# Reading the interface of a minibinder and a winged helix domain

The starting design was a 92-residue helical minibinder, modelled against a winged helix-turn-helix domain-containing protein from Sphingomonadaceae.

Target sequence: MFGPFSLQPERQLLLHGTKPVRIGGRALDILTVLVSRAGEVVRKRELMELVWRDLTVEECNLKVNIAALRKTLGDQPIEPRYIATIVGRGYRFVSPVHIRSVLR

Starting binder: GLSRKELYKKYLKEFEKIYQKYYKKAQKKLIKKMAKEFYKKGFLKAKTNEEAIELLDEYVNFFIVENADEKTALKISKEMEKFEKKLKKLLQ

Predicted starting complex, target first:
Amino acid sequence: MFGPFSLQPERQLLLHGTKPVRIGGRALDILTVLVSRAGEVVRKRELMELVWRDLTVEECNLKVNIAALRKTLGDQPIEPRYIATIVGRGYRFVSPVHIRSVLR
Amino acid sequence: GLSRKELYKKYLKEFEKIYQKYYKKAQKKLIKKMAKEFYKKGFLKAKTNEEAIELLDEYVNFFIVENADEKTALKISKEMEKFEKKLKKLLQ
């Protein structure tokens, strides 16, 4: 849980408050990786390998999905609340995360 | 090499050209507004031209997704990626 959102990766579900949020599967997978490693920089290549495992995709696929994720969260790239671009390295989830079932 | 201002202008000119293949007139004002805001808040903070391109690319993709449907957004982003690769070679 972070901000007004609840992420349930096993159900492929993102909630805003109690309401399901429409989000693409790839964008949800990206969010799941970033939230699971909150505070850590995740490199672009690693994200692409984790999300598109058996596929060779162009970096534009990652970039469009990051942008879509930011739009869904009400975020933006310059003064991010949730997803920061770490120039030359990758992305970092920067909002506090509370794990509903297991805190540690 | 390119100055930071010339890099900015070259990148945004190509973006406007590519974007207008899909969306005419109504988006030109939005692109100009985006360009001014991004220049002040983001682009000037980059330490290298390569970092500046990365920041430009992040903001441009955000604009694309905000203002285009998913299928068209990916097409535009793919064309910009080809240009970005050429631009990065020129900076080497």

Binder helix 4 supplied most of the interface. Its E54, D57 and E58 formed salt bridges with target K44, K63 and R70 respectively, while F62 lay against the target's D75–P77 loop. Helix 3 reached target I78, and helix 5 ran past the target's E58–K63 stretch.

All structures and binding outcomes here are computed predictions, not experimental findings. Each trial altered the working design, meaning the best binder so far, and its substitutions were carried forward only if they improved on it.

## Helix 4 and its neighbours

In trial 1, the binder carrying D57→A/F62→W had a predicted association on par with the starting design. Alanine still touched target K63 but could not form a salt bridge. Tryptophan stayed against target Q76 and P77 and added a hydrogen bond to the D75 backbone, so a gain may have offset a loss.

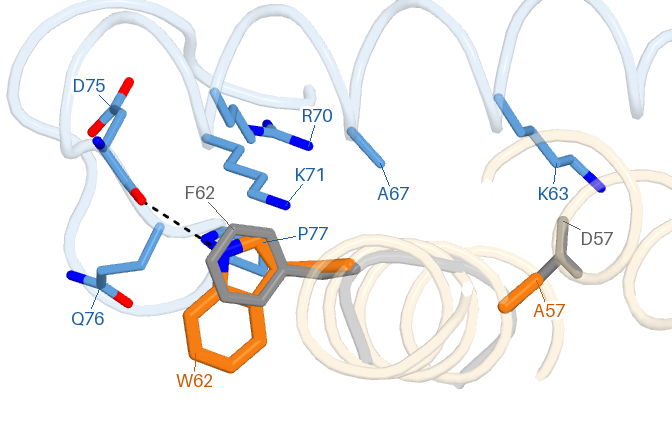
D57→A/F62→W beside target K63 and D75–P77, with old side chains gray, new ones orange and target residues blue. In every panel, a dashed line is a polar contact in that particular model; the text follows the consensus of the predictions, so the two can differ.

The D57→T/E84→K variant of trial 2 performed worse in the model. Both original acids had paired with target K63. Threonine lost that contact, and the new lysine put a positive charge beside it. Binder E81 picked up a salt bridge to K63, apparently without making up the difference.

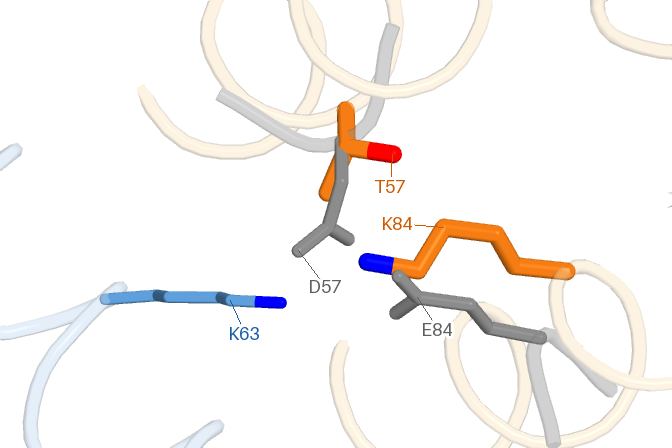
D57→T/E84→K around target K63.

With E54→M/L74→Q in trial 3, affinity was expected to decrease. Methionine rested on target T85 and V87, but gave up the glutamate's salt bridge to K44 and hydrogen bond to the G88 backbone. Glutamine met target V64 in place of C60 and N61. Either change could have been responsible.

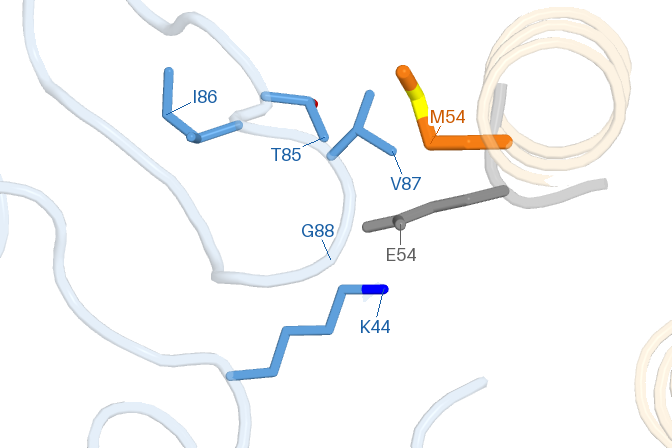
E54→M near target K44, T85, V87 and G88.

For E54→R/E58→M in trial 4, predicted association was strongly disfavored. No reliable bound arrangement emerged, leaving the new contacts unknown. The original glutamates had paired with target K44 and R70, so a positive and a neutral replacement plausibly spoiled the charge match.

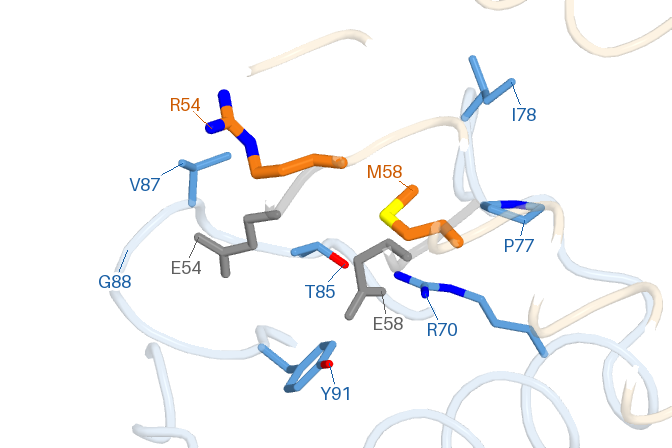
E54→R/E58→M with target R70, T85, V87 and Y91.

Trial 5's E51→R/F62→R variant was computed to perform about as well as the working design. Position 51 touched target V87 with either charge. R62 traded the ring's broad packing for contact with target K71 and a hydrogen bond to the D75 backbone, suggesting that this position need not be aromatic.

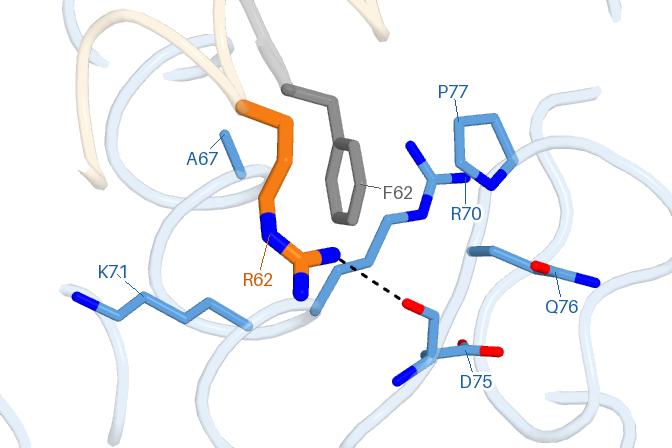
F62→R among target K71, D75, Q76 and P77.

After L55→F/V65→L in trial 6, predicted affinity fell. Phenylalanine failed to keep the leucine's contact with target V87. L65 retained the packing against target V64, A67 and A68, and its backbone gained a hydrogen bond to K71. That makes position 55 the likelier cause, though it was not tested alone.

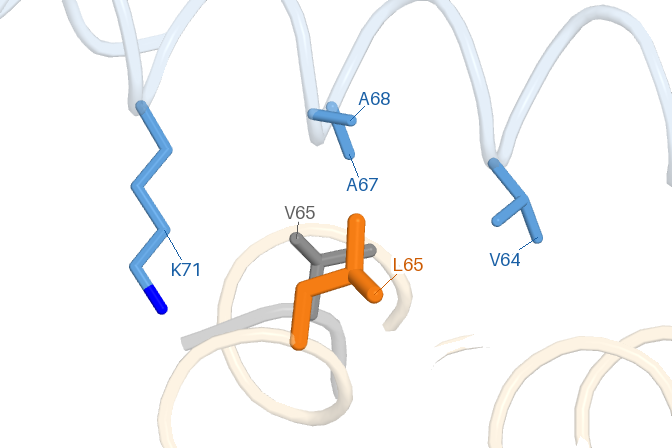
V65→L facing target V64, A67, A68 and K71.

For trial 7's binder, carrying E54→R/V65→S, modelled association was heavily disfavored. Its placement was too uncertain to read contacts from. Both variants with R54 fared this way, hinting at repulsion from target K44, although serine also removed a nonpolar side chain that had rested on the target's helix.

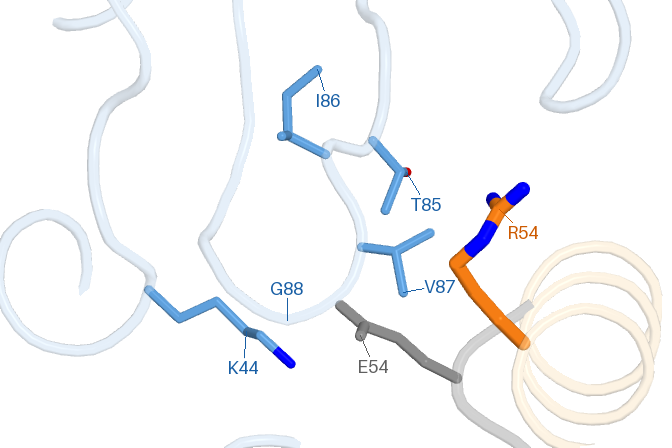
E54→R with target K44 and T85–G88.

In trial 8, the K41→Y/F62→I variant was predicted to match the working design. Tyrosine only grazed target I78, where the lysine had packed. Isoleucine kept target R70 and P77 and reached A67, so a branched aliphatic group seemed an adequate stand-in for the ring.

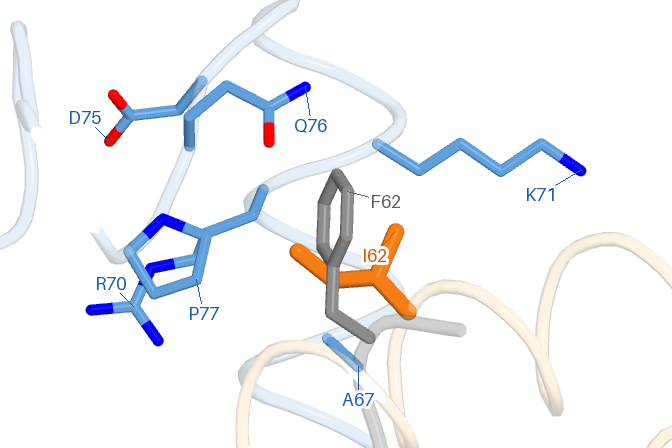
F62→I beside target A67, R70 and P77.

## The flanks on helices 3 and 5

With G42→H/K78→R in trial 9, affinity was expected to increase, and this became the working design. Histidine reached target I78, where glycine had no side chain to offer. Arginine preserved the salt bridge to target E58 and the contact with C60, and now also lay against that glutamate. Both flanks gained packing, so either could deserve the credit.

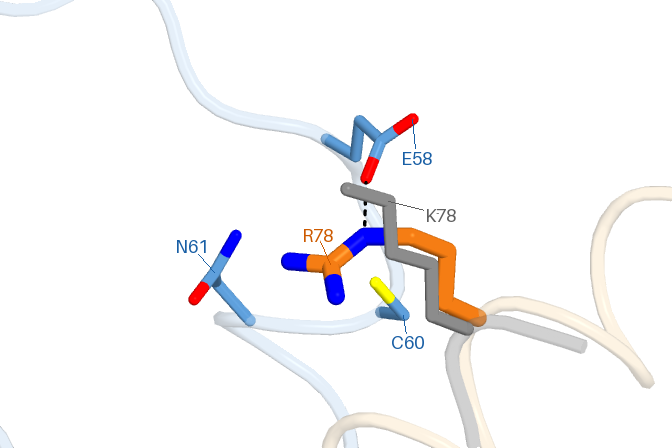
K78→R near target E58, C60 and N61.

For H42→M/A73→D in trial 10, computed association was far less favorable than for the new working design. Methionine still met target I78, and position 73 only brushed target V64 before and after. The contacts do not explain so large a drop.

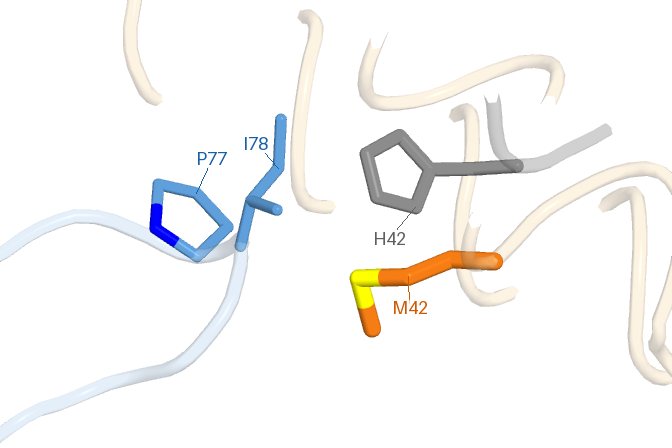
H42→M next to target P77 and I78.

## Around the binder's acidic side chains

The E58→W/L74→S variant of trial 11 performed far worse in the prediction. Binder E58 had joined a salt bridge to target R70 with hydrogen bonds to T85 and Y91, and tryptophan replaced all this with packing against P77. The small serine also let go of target C60 and N61, so the damage may have come from both sites.

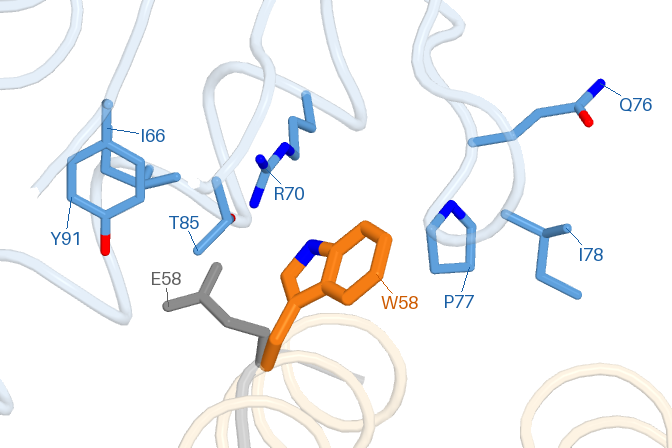
Binder E58→W among target R70, P77, T85 and Y91.

With F38→V/E81→D in trial 12, predicted affinity stayed about level. Valine scarcely reached target I78, which the phenylalanine had rested on. The shorter aspartate kept the hydrogen bond to the target's C60 backbone and paired with K63, no longer crowding the target's acidic E58 and E59. The improved charge pairing brought no net gain.

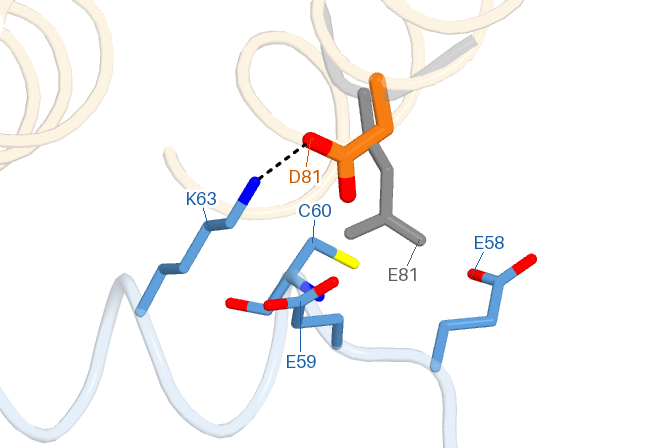
E81→D beside target E58, E59, C60 and K63.

In trial 13, the binder carrying D57→G/E58→D had a modelled association comparable to the working design's. Glycine gave up target K63, again suggesting that the salt bridge from position 57 was dispensable. Aspartate lost target Y91 but held R70 and T85, which may be the partners that matter most.

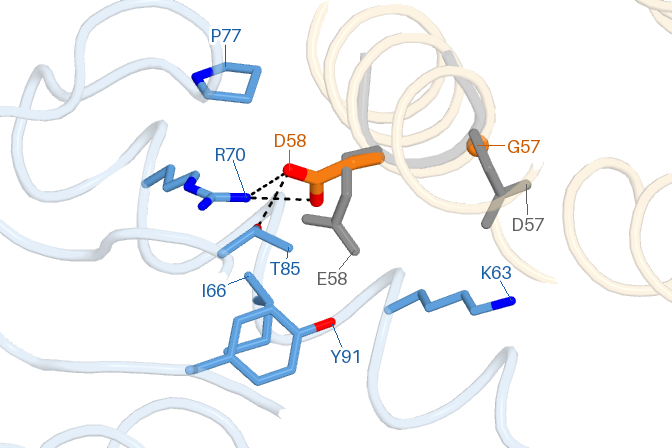
Binder D57→G/E58→D with target K63, R70, T85 and Y91.

Trial 14's R78→H/E81→P variant was predicted to perform much worse. Histidine made a hydrogen bond to target E58 in place of the salt bridge, and proline lost the contacts with target E59 and C60. Lacking a backbone NH, proline may also have disturbed helix 5.

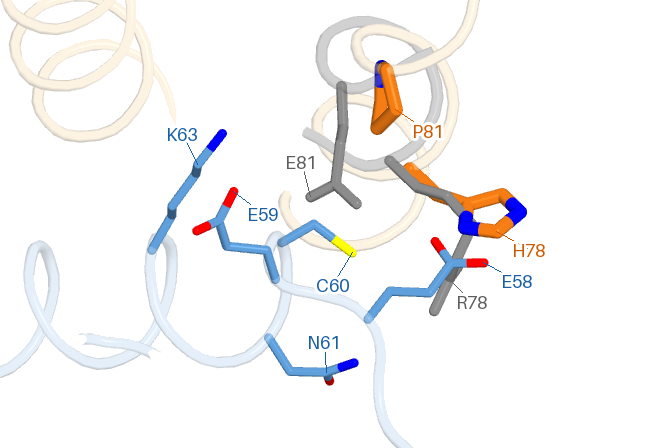
R78→H/E81→P near target E58, E59 and C60.

## Facing target K63, R70 and the I78 loop

After E58→Q/F62→Y in trial 15, affinity was expected to drop. Glutamine kept the hydrogen bond to target T85 but had no charge to pair with R70. Tyrosine retained target R70 and P77 and bonded to the D75 backbone. Since position 62 had accepted varied replacements, the missing charge is the likelier explanation.

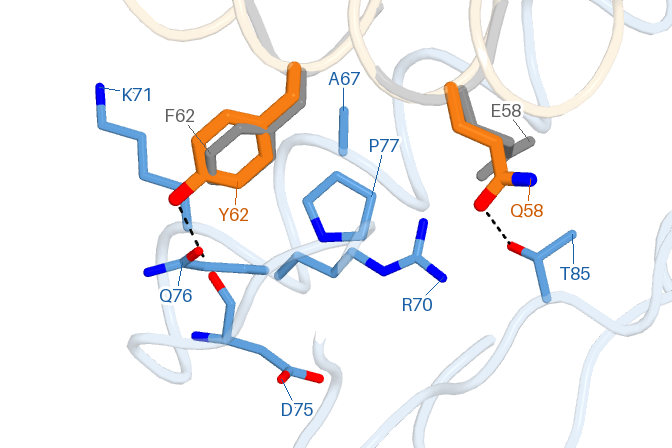
Binder E58→Q/F62→Y among target R70, D75, P77 and T85.

For F62→D/R78→K in trial 16, predicted association was disfavored. Of the broad target surface under the phenylalanine, aspartate touched only P77. The restored lysine met target C60 but made no salt bridge to target E58 this time. Reduced coverage, the reversal at position 78, or both could account for the result.

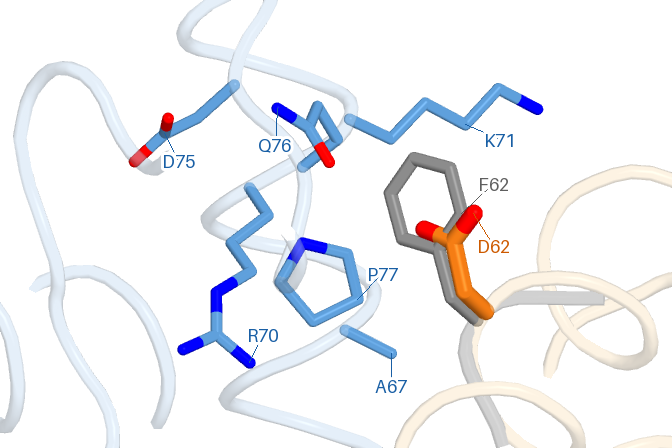
F62→D with target A67, R70, K71 and P77.

In trial 17, the H42→F/D57→E variant performed on par with the working design in the model. One ring replaced another against target I78. Glutamate preserved the salt bridge to target K63, though its longer reach brought it near the like charge of target E59.

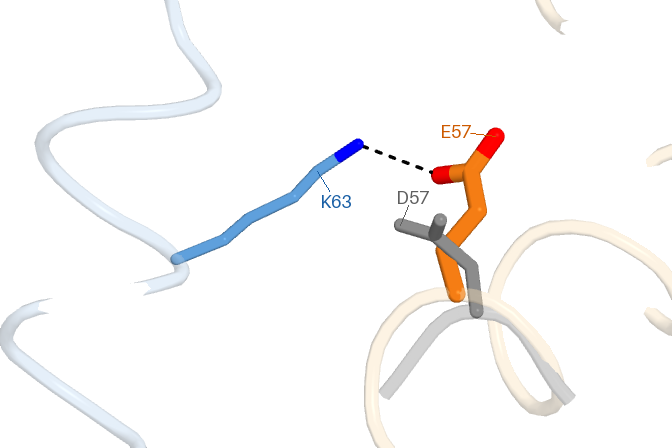
D57→E beside target K63.

With F38→E/E84→L in trial 18, predicted affinity rose, and both substitutions were kept. Each actually gave up contact: E38 only skimmed target I78, and leucine lost the salt bridge to target K63. Elsewhere, binder Y39, E50 and E54 gained packing against target I78, V87 and T85 respectively, while binder L55 left target V87 and binder E58 left target Y91. A shift in seating may have helped, but the contacts give no clear cause.

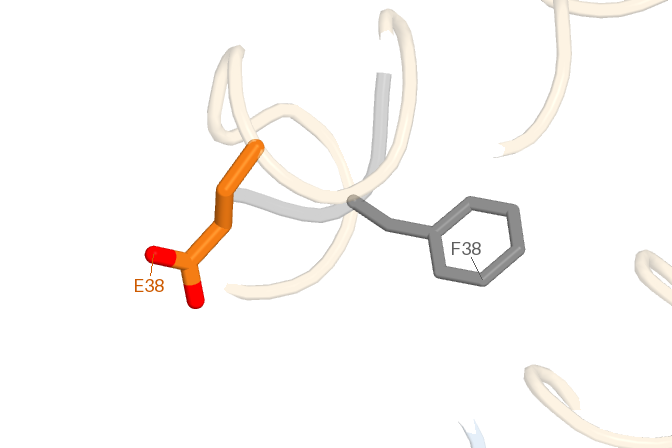
F38→E, with the old binder laid onto the new pose and no target residue close enough to draw.

## What this target wants from a binder

The best design came from trial 18 and carried F38→E/G42→H/K78→R/E84→L. It was predicted to bind far better than the start, with a confidently modelled interface.

Final binder: GLSRKELYKKYLKEFEKIYQKYYKKAQKKLIKKMAKEEYKKHFLKAKTNEEAIELLDEYVNFFIVENADEKTALKISREMEKFLKKLKKLLQ

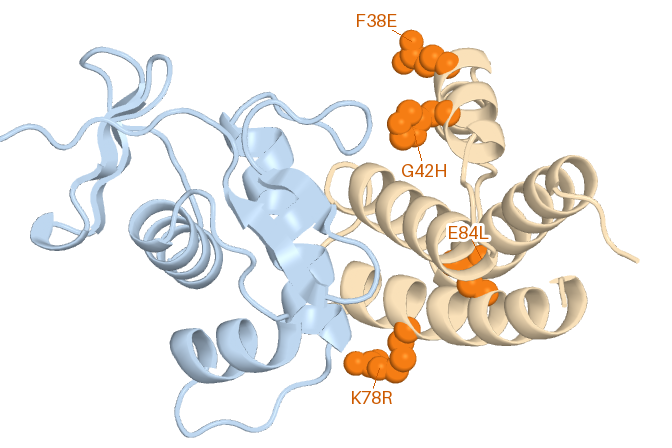
The whole final complex, with the target pale blue, the binder pale orange and side chains that differ from the start as orange spheres.

The predictions favor acids at binder positions 54 and 58, the first meeting target K44 and the G88 backbone, the second target R70 and T85. Every variant that removed either charge fared worse, although each also carried a second substitution. Position 62 accepted several large side chains that could cover the surface around target R70 and P77. The nonpolar L55, V65 and L74 seem worth keeping, since they were replaced only in variants that lost ground.

On the flanks, the predictions favor a ring at position 42 against target I78, together with arginine at 78 against target E58. Position 81 accepted either acid, and positions 38, 41, 51 and 57 allowed some latitude. The changes to avoid, as far as paired substitutions can show, are positive charges facing target K44 or K63, aspartate at binder position 62, proline within helix 5, and the H42→M/A73→D combination.